Reshaping a nanobody against an anti-sigma factor antagonist

The nanobody covered a largely helical surface on an anti-sigma factor antagonist from Pseudonocardiaceae. Serines and alanines lay among larger hydrophobic side chains there, with acidic residues nearby. All structures and changes in binding described here were computed, and none was checked by experiment.

Target sequence: MVGELLEVKPLRDVSGARVLGLAGEVDLSTAPTLEKAILAALTEVNGKKLVVDMAEVTFLASAGMSALIAGRERAVEKGVEMVIAATPHGAAYRSLEIAGLIEVLSVQQEVAPPV

Starting nanobody: EVQLVESGGGLVQPGGSLRLSCAASGFTFRYFFMSWVRQAPGKGLEWIGRINLLGNTKYNPSLKSLVTISRDNSKNTLYLQMNSLRAEDTATYYCARINSRFGFGRRPSESAFDYWGQGTTVTVSS

The predicted pose of the binder on its target:
């Protein structure tokens, strides 16, 4: 298992939320990259909301779900609302639904409405 | 190297209780769903249950009233609590790691369990 399978996009601001966009695969090899990206985003959030945008994620394994859980725990510690955006019936949404994590990770079908 | 080491087995009288432990090392424990499986002498493998990343469990319906699986991610340890033990609960008990990709991808042919412990033997006898 070699090479970069996960793209972490530059942070952007949308309607008072900080958005961390992701594309590709989150598995055992890339989950540390995801976790670090979320933790870094949380240190830079000046508002009270972080959106982890997984609409372009094509595969999400249990290691990647663990990275999201760790990120949520840190967000709670910092008083930051963290939500996951995942397209309906997309790979990330399906995996999180199978794992029973939709509610606990605040999975939503859209990034905030456009401004 | 991935290692799973069970402990806590031994001789117990009928009606007794026992807590088994599984010490995990060589991997990031919190990344994985974990499972307990047992094998009675001369019998096949019997799935006991599994625990997800947050501690939620699913059990073999025939064993649900007898067992409780828990985990402590800070100690890299999986637990199996067994109560009201009977002679038919005599078995070797195995800790197993659930493949991180199992059930989540386009590749359903991957094995559910990718690493196993050596087992710990529980004997229920008067």
């Amino acid at each position: 298992m070699v090479g970069e399978l996960l793209e972490v996009k530059p942070l952007r601001d949308v309607s008072g939320a900080r958005v961390l966009g992701l594309a590709g695969e989150v598995d055992l090899s890339t989950a540390p990259t995801l976790e670090k990206a979320i933790l870094a985003a949380l240190t830079e959030v000046n508002g009270k909301k972080l959106v982890v945008d997984m609409a372009e994620v094509t595969f999400l394994a249990s290691a990647g779900m663990s990275a999201l859980i760790a990120g949520r725990e840190r967000a709670v510690e910092k008083g930051v609302e963290m939500v996951i955006a995942a397209t309906p019936h997309g790979a990330a949404y399906r995996s999180l639904e199978i794992a029973g994590l939709i509610e606990v990770l605040s999975v939503q079908q859209e990034v905030a409405p456009p401004v | 190297e991935v290692q799973l080491v069970e402990s806590g087995g031994g001789l117990v009288q009928p009606g007794g209780s026992l807590r088994l432990s599984c010490a995990a090392s060589g991997f990031t424990f919190r990344y994985f769903f974990m499972s307990w499986v047992r094998q009675a002498p001369g019998k096949g493998l019997e799935w006991i249950g599994r625990i997800n990343l947050l501690g939620n469990t699913k059990y073999n319906p025939s064993l649900k009233s007898l067992v409780t699986i828990s985990r402590d991610n800070s100690k890299n340890t999986l637990y199996l609590q067994m109560n009201s033990l009977r002679a038919e609960d005599t078995a070797t008990y195995y800790c197993a790691r659930i493949n991180s990709r199992f059930g989540f991808g386009r590749r359903p042919s991957e094995s559910a369990f990718d690493y196993w412990g050596q087992g710990t033997t529980v004997t229920v006898s008067s």

Numbering runs sequentially along each chain and follows no antibody scheme. Substitutions were always made in the binder, on the best design so far, called the template.

The first design, Ser100Ala with Gly103Val in CDR3, left the nanobody a much weaker predicted binder. Binder Ser100 had hydrogen-bonded to target Ser62 and Ala63, while Gly103 had only grazed target Ile98. The pair removed a hydroxyl and restricted a flexible backbone, but the variant could not be placed reliably on the target, so the cause was unclear.

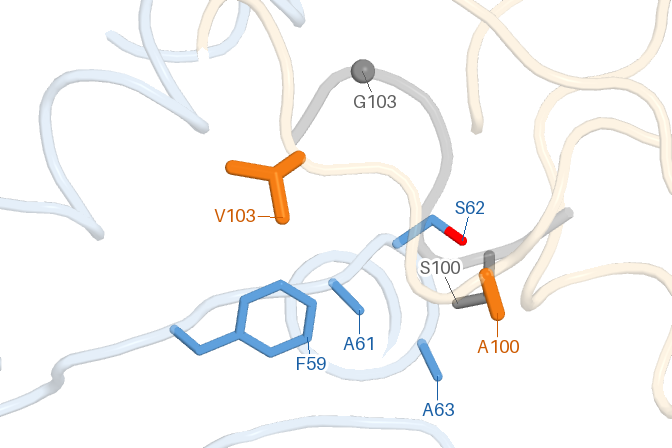
Ser100Ala and Gly103Val near target Phe59, Ser62 and Ala63, with old side chains gray, new ones orange and target residues blue. These views use one predicted model apiece and draw its polar contacts as dashes; the text follows the consensus of the predictions, so the two can differ.

Relative to the template, Tyr31Phe in CDR1 with Leu54Phe in CDR2 was predicted to strongly disfavor complex formation. Binder Tyr31 had rested against target Leu28, Ala31, Ala63 and Ser66, and Leu54 against target Ile69, Leu101 and Val104. No dependable pose emerged; the missing hydroxyl or a ring too bulky for leucine's place may have been responsible.

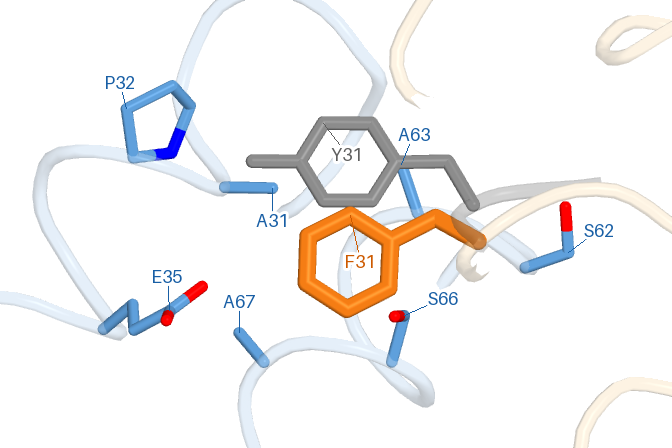
Tyr31Phe, overlaid on the template's pose, near target Ala31, Glu35, Ala63 and Ser66.

With Leu53Ser in CDR2 and Gly103Met, modelled engagement faded sharply. Binder Leu53 had lain against target Ser62, Met65, Ser66 and Ile69. A small polar serine would probably cover that partly greasy patch poorly, although the new contacts were uncertain and the methionine could also have contributed.

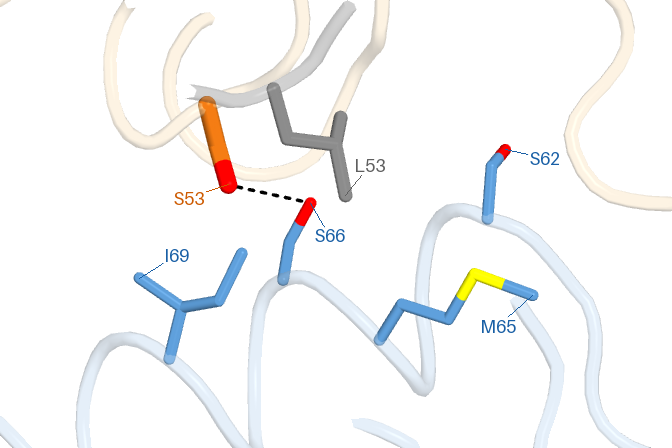
Leu53Ser beside target Ser62, Met65, Ser66 and Ile69.

Against the template, the CDR3 pair Arg101Ile and Phe104Leu lost heavily on predicted affinity. Binder Arg101 had formed a salt bridge with target Asp27 and leaned on target Phe59, while binder Phe104 had covered target Ser62, Met65, Ser95 and Ile98. The new arrangement was unresolved, but isoleucine cannot form a salt bridge, and leucine offers less surface than phenylalanine.

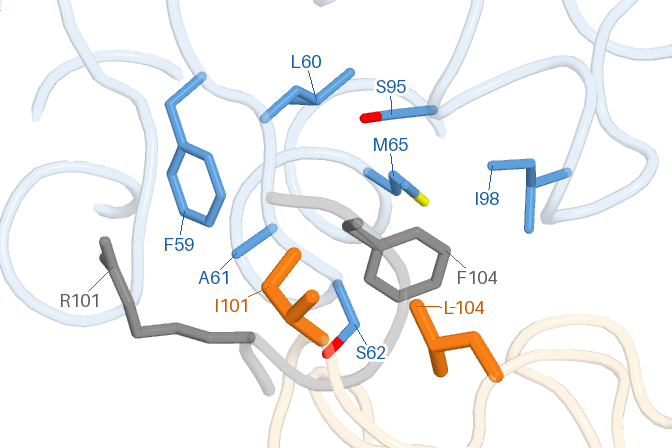
Arg101Ile and Phe104Leu, overlaid on the template's pose, near target Phe59, Met65 and Ile98.

According to the structural model, Arg30Phe in CDR1 with Leu53Asn greatly decreased binding. Binder Arg30 had paired with target Glu35 and hydrogen-bonded to target Ser66. The design put a hydrophobe where a charge had been and an amide where a hydrophobe had been. Either mismatch might explain why no convincing complex appeared.

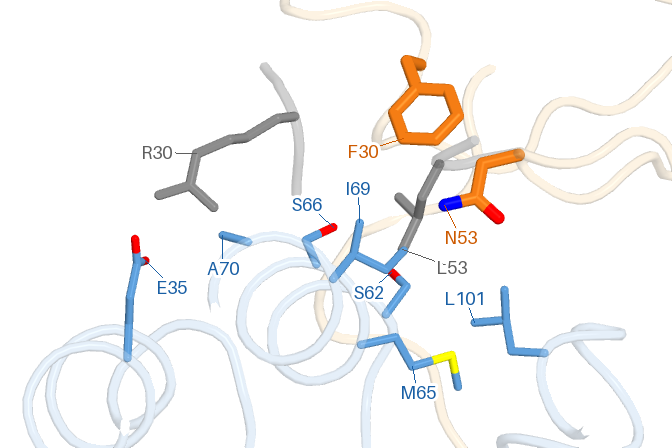
Arg30Phe and Leu53Asn near target Glu35, Met65, Ser66 and Ile69.

Arg30Gly with Leu53Phe left a far weaker binder in the prediction. Glycine had no side chain to offer target Glu35, and phenylalanine, though hydrophobic, may have fitted poorly beside target Met65 and Ile69. Without a trustworthy pose, both explanations remained inferences.

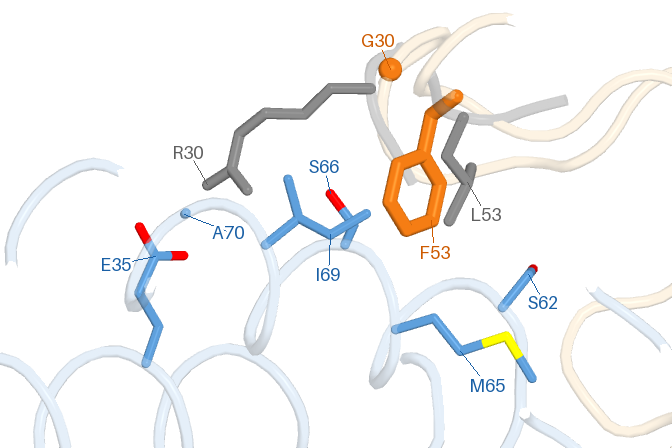
Arg30Gly and Leu53Phe beside target Glu35, Met65 and Ile69.

Ser100Tyr with Arg101Lys seemed, in the model, to disfavor the complex severely. Binder Ser100 had sat close against the backbone of target Ser62 and Ala63, where tyrosine might lack room. Lysine kept the charge suited to target Asp27 but offered less reach. Where either new side chain settled was uncertain.

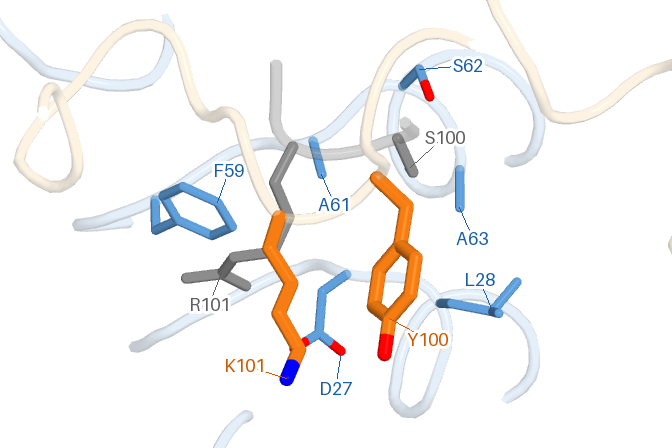
Ser100Tyr and Arg101Lys near target Asp27, Phe59, Ser62 and Ala63.

Predicted engagement fell steeply with the CDR1 pair Arg30Thr and Phe32Leu. Threonine could not reproduce the salt bridge to target Glu35, and leucine replaced a ring that had rested on target Leu28. Both losses were plausible causes, though no reliable structure supported either.

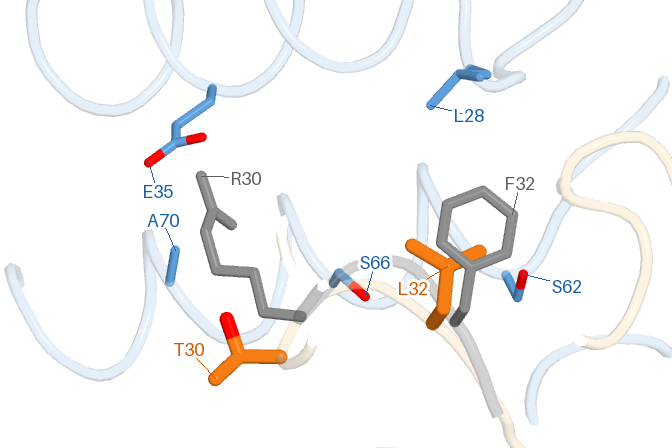
Arg30Thr and Phe32Leu near target Leu28, Glu35 and Ser66.

The design carrying Arg30Gly and Phe104Ile lost to the template by a wide margin on computed affinity. It gave up both the charge facing target Glu35 and the ring against target Met65 and Ile98. Its placement was doubtful, and the two effects could not be separated.

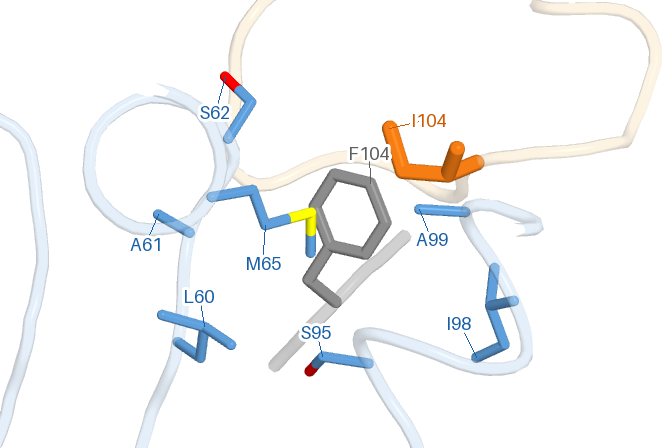
Phe104Ile, overlaid on the template's pose, near target Met65, Ser95 and Ile98.

In the model, Arg30Asn with Arg101Glu decreased binding drastically. Both binder arginines had formed salt bridges, with target Glu35 and Asp27 respectively. No clear pose was found, but removing two positive charges and adding a negative one probably suited these acidic neighbors badly.

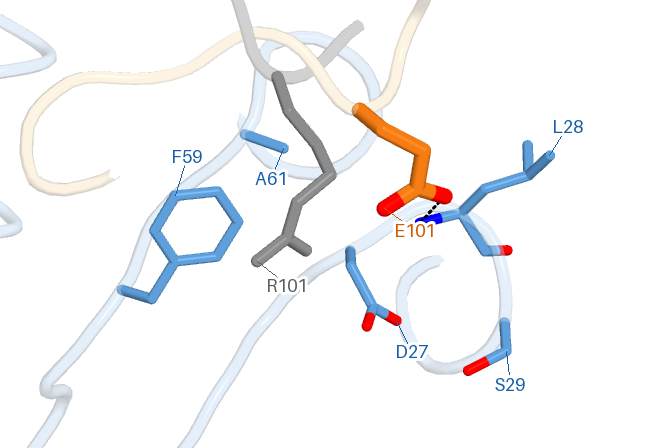
Arg101Glu near target Asp27, Leu28 and Phe59.

Tyr31Trp with Phe104Val made the nanobody a much poorer predicted binder. Tryptophan may have crowded the space by target Leu28 and Ala63, while valine may have fallen short of target Met65 and Ile98. The modelled complex was too uncertain to tell, and the starting nanobody remained the template.

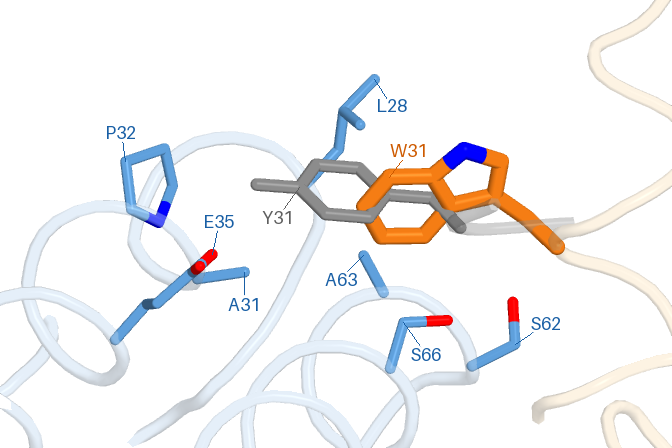
Tyr31Trp among target Leu28, Ala31, Ala63 and Ser66.

Relative to that template, Asn52Phe in CDR2 with Ser100Ala was predicted to strongly favor complex formation. Binder Asn52 had scarcely reached target Ala99, whereas Phe52 lay against target Ile98 and Ala99. Binder Ala100 lost serine's side-chain hydrogen bonds but kept the backbone bond to target Ser62. Elsewhere, binder Phe33 gained contact with target Met65, and binder Asn56 hydrogen-bonded to the backbone of target Ala99.

Burying more hydrophobic surface plausibly outweighed the lost bonds, although neither substitution was tested alone. Both were carried into the new template.

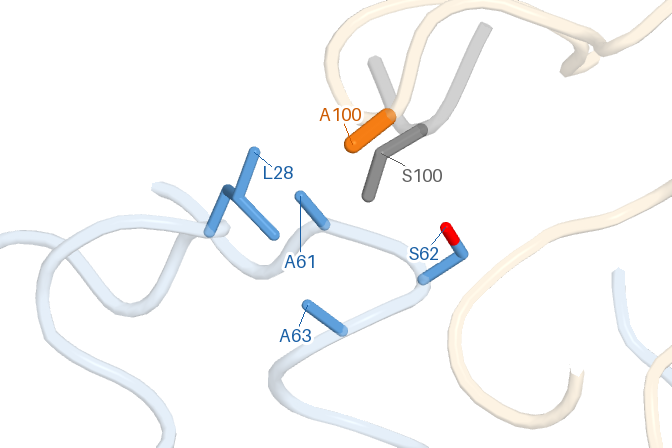
Ser100Ala beside target Leu28, Ala61, Ser62 and Ala63.

With Tyr31Ala and the CDR2 substitution Asn56Met, expected engagement faded greatly. Binder Ala31 still met target Ser62 and Ala63 but no longer Leu28 or Ser66. Binder Met56 traded a hydrogen bond for packing against target Ala99 and Gly100. Binder Arg30 also lost its bonds to target Glu35 and Ser66, suggesting that the tyrosine had helped position its neighbor.

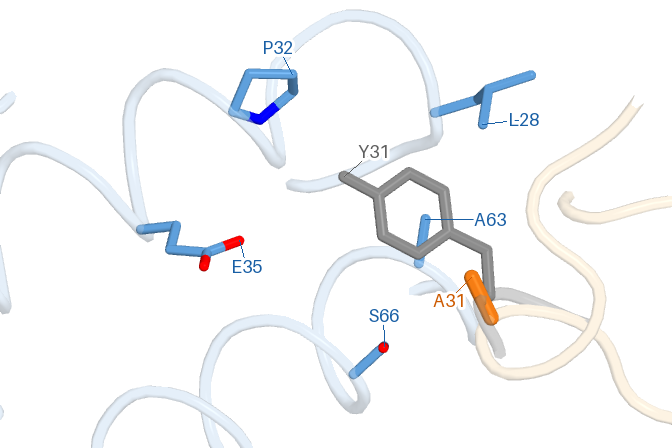
Tyr31Ala near target Leu28, Glu35, Ala63 and Ser66.

Against the template, Phe102Tyr with Gly103Val in CDR3 won on predicted affinity. Neither position touched the target consistently before or after, so contacts did not explain the gain; a change in loop shape was one possibility. Both substitutions joined the template. It now held Ser100Ala and Gly103Val, the pair that had fared so poorly in the first design, showing how much an outcome can depend on the surrounding sequence.

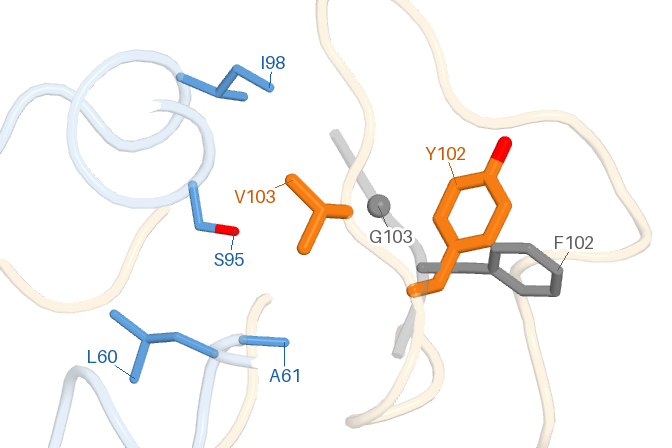
Phe102Tyr and Gly103Val near target Leu60, Ala61, Ser95 and Ile98, with the old binder overlaid on the new pose.

According to the structural model, Arg30Gly with Val103Leu decreased binding. Binder Leu103 gained contact with target Phe59, but Gly30 merely brushed target Ser66, with the salt bridge and hydrogen bonds gone. Binder Leu53 also lost contact with target Ser62. The added packing apparently could not repay these losses.

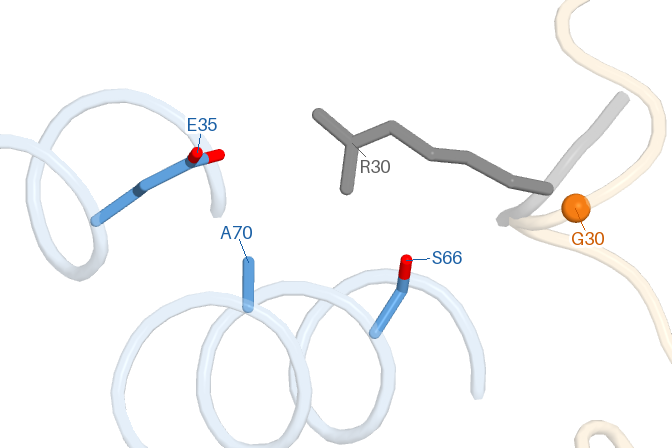
Arg30Gly near target Glu35, Ser66 and Ala70.

Arg30Pro with Phe104Ile left a far weaker predicted binder. In this template, binder Phe104 only skimmed target Ile98, and isoleucine made fuller contact there. Proline, however, lost the bonds to target Glu35 and Ser66 and may have strained CDR1, making it the likelier, though unproven, cause.

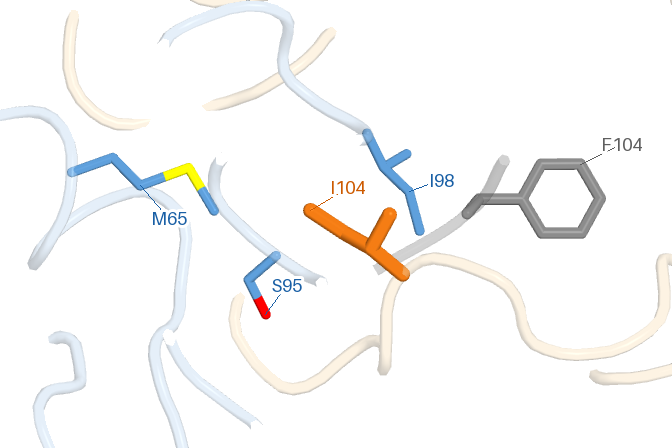
Phe104Ile beside target Met65, Ser95 and Ile98.

Relative to the template, Arg30His with Phe32Gln was computed to strongly disfavor the complex. Histidine, shorter and mostly neutral, was probably a poor partner for target Glu35, as was polar glutamine for target Leu28. The new contacts could not be established.

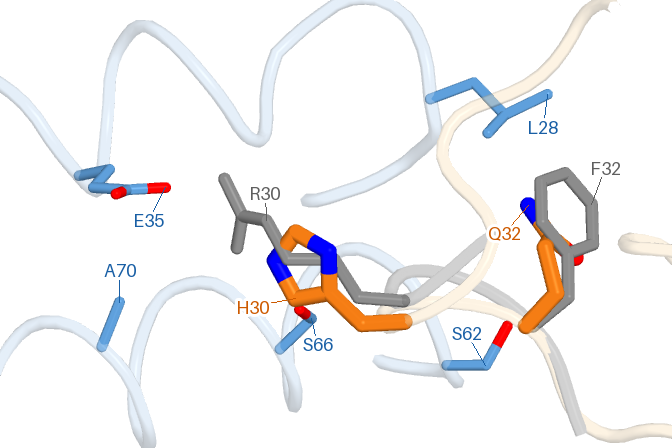
Arg30His and Phe32Gln, overlaid on the template's pose, near target Leu28, Glu35 and Ser66.

The best design overall carried Asn52Phe, Ser100Ala, Phe102Tyr and Gly103Val. It was predicted to bind far better than the starting nanobody, through a confidently modelled interface.

Final nanobody: EVQLVESGGGLVQPGGSLRLSCAASGFTFRYFFMSWVRQAPGKGLEWIGRIFLLGNTKYNPSLKSLVTISRDNSKNTLYLQMNSLRAEDTATYYCARINARYVFGRRPSESAFDYWGQGTTVTVSS

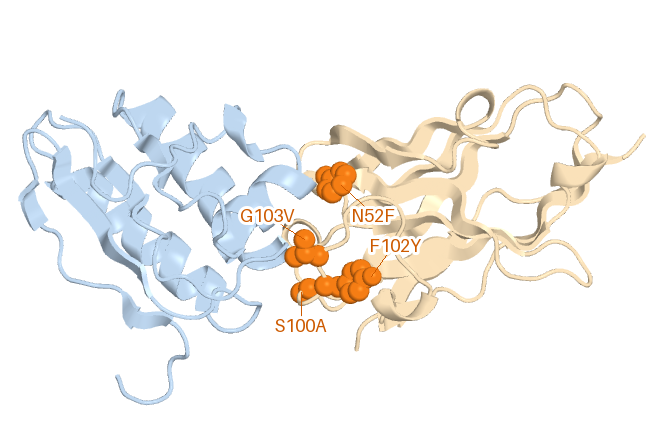
The whole final complex, with the target pale blue, the binder pale orange and the substituted side chains as orange spheres.

For this target, the predictions favored broad hydrophobic contact supported by positive charges. Binder Arg30 paired with target Glu35, and binder Arg101 with target Glu25 and Asp27. The binder's aromatic Tyr31 and Phe32 covered target Leu28, its Phe33 met target Met65, and its Phe52 reached target Ile98 and Ala99. Its aliphatic Leu53 and Leu54 shared target Ile69. A small residue at binder position 100 allowed a backbone bond to target Ser62, while polar binder Asn56 bonded to target Ala99.

The predictions disfavored designs that replaced either arginine, altered the binder's rings at 31, 32 or 104, made its position 53 polar, or put aromatic bulk at its positions 53, 54 or 100. Because substitutions always came in pairs, these preferences were firmer for the combinations than for any single residue.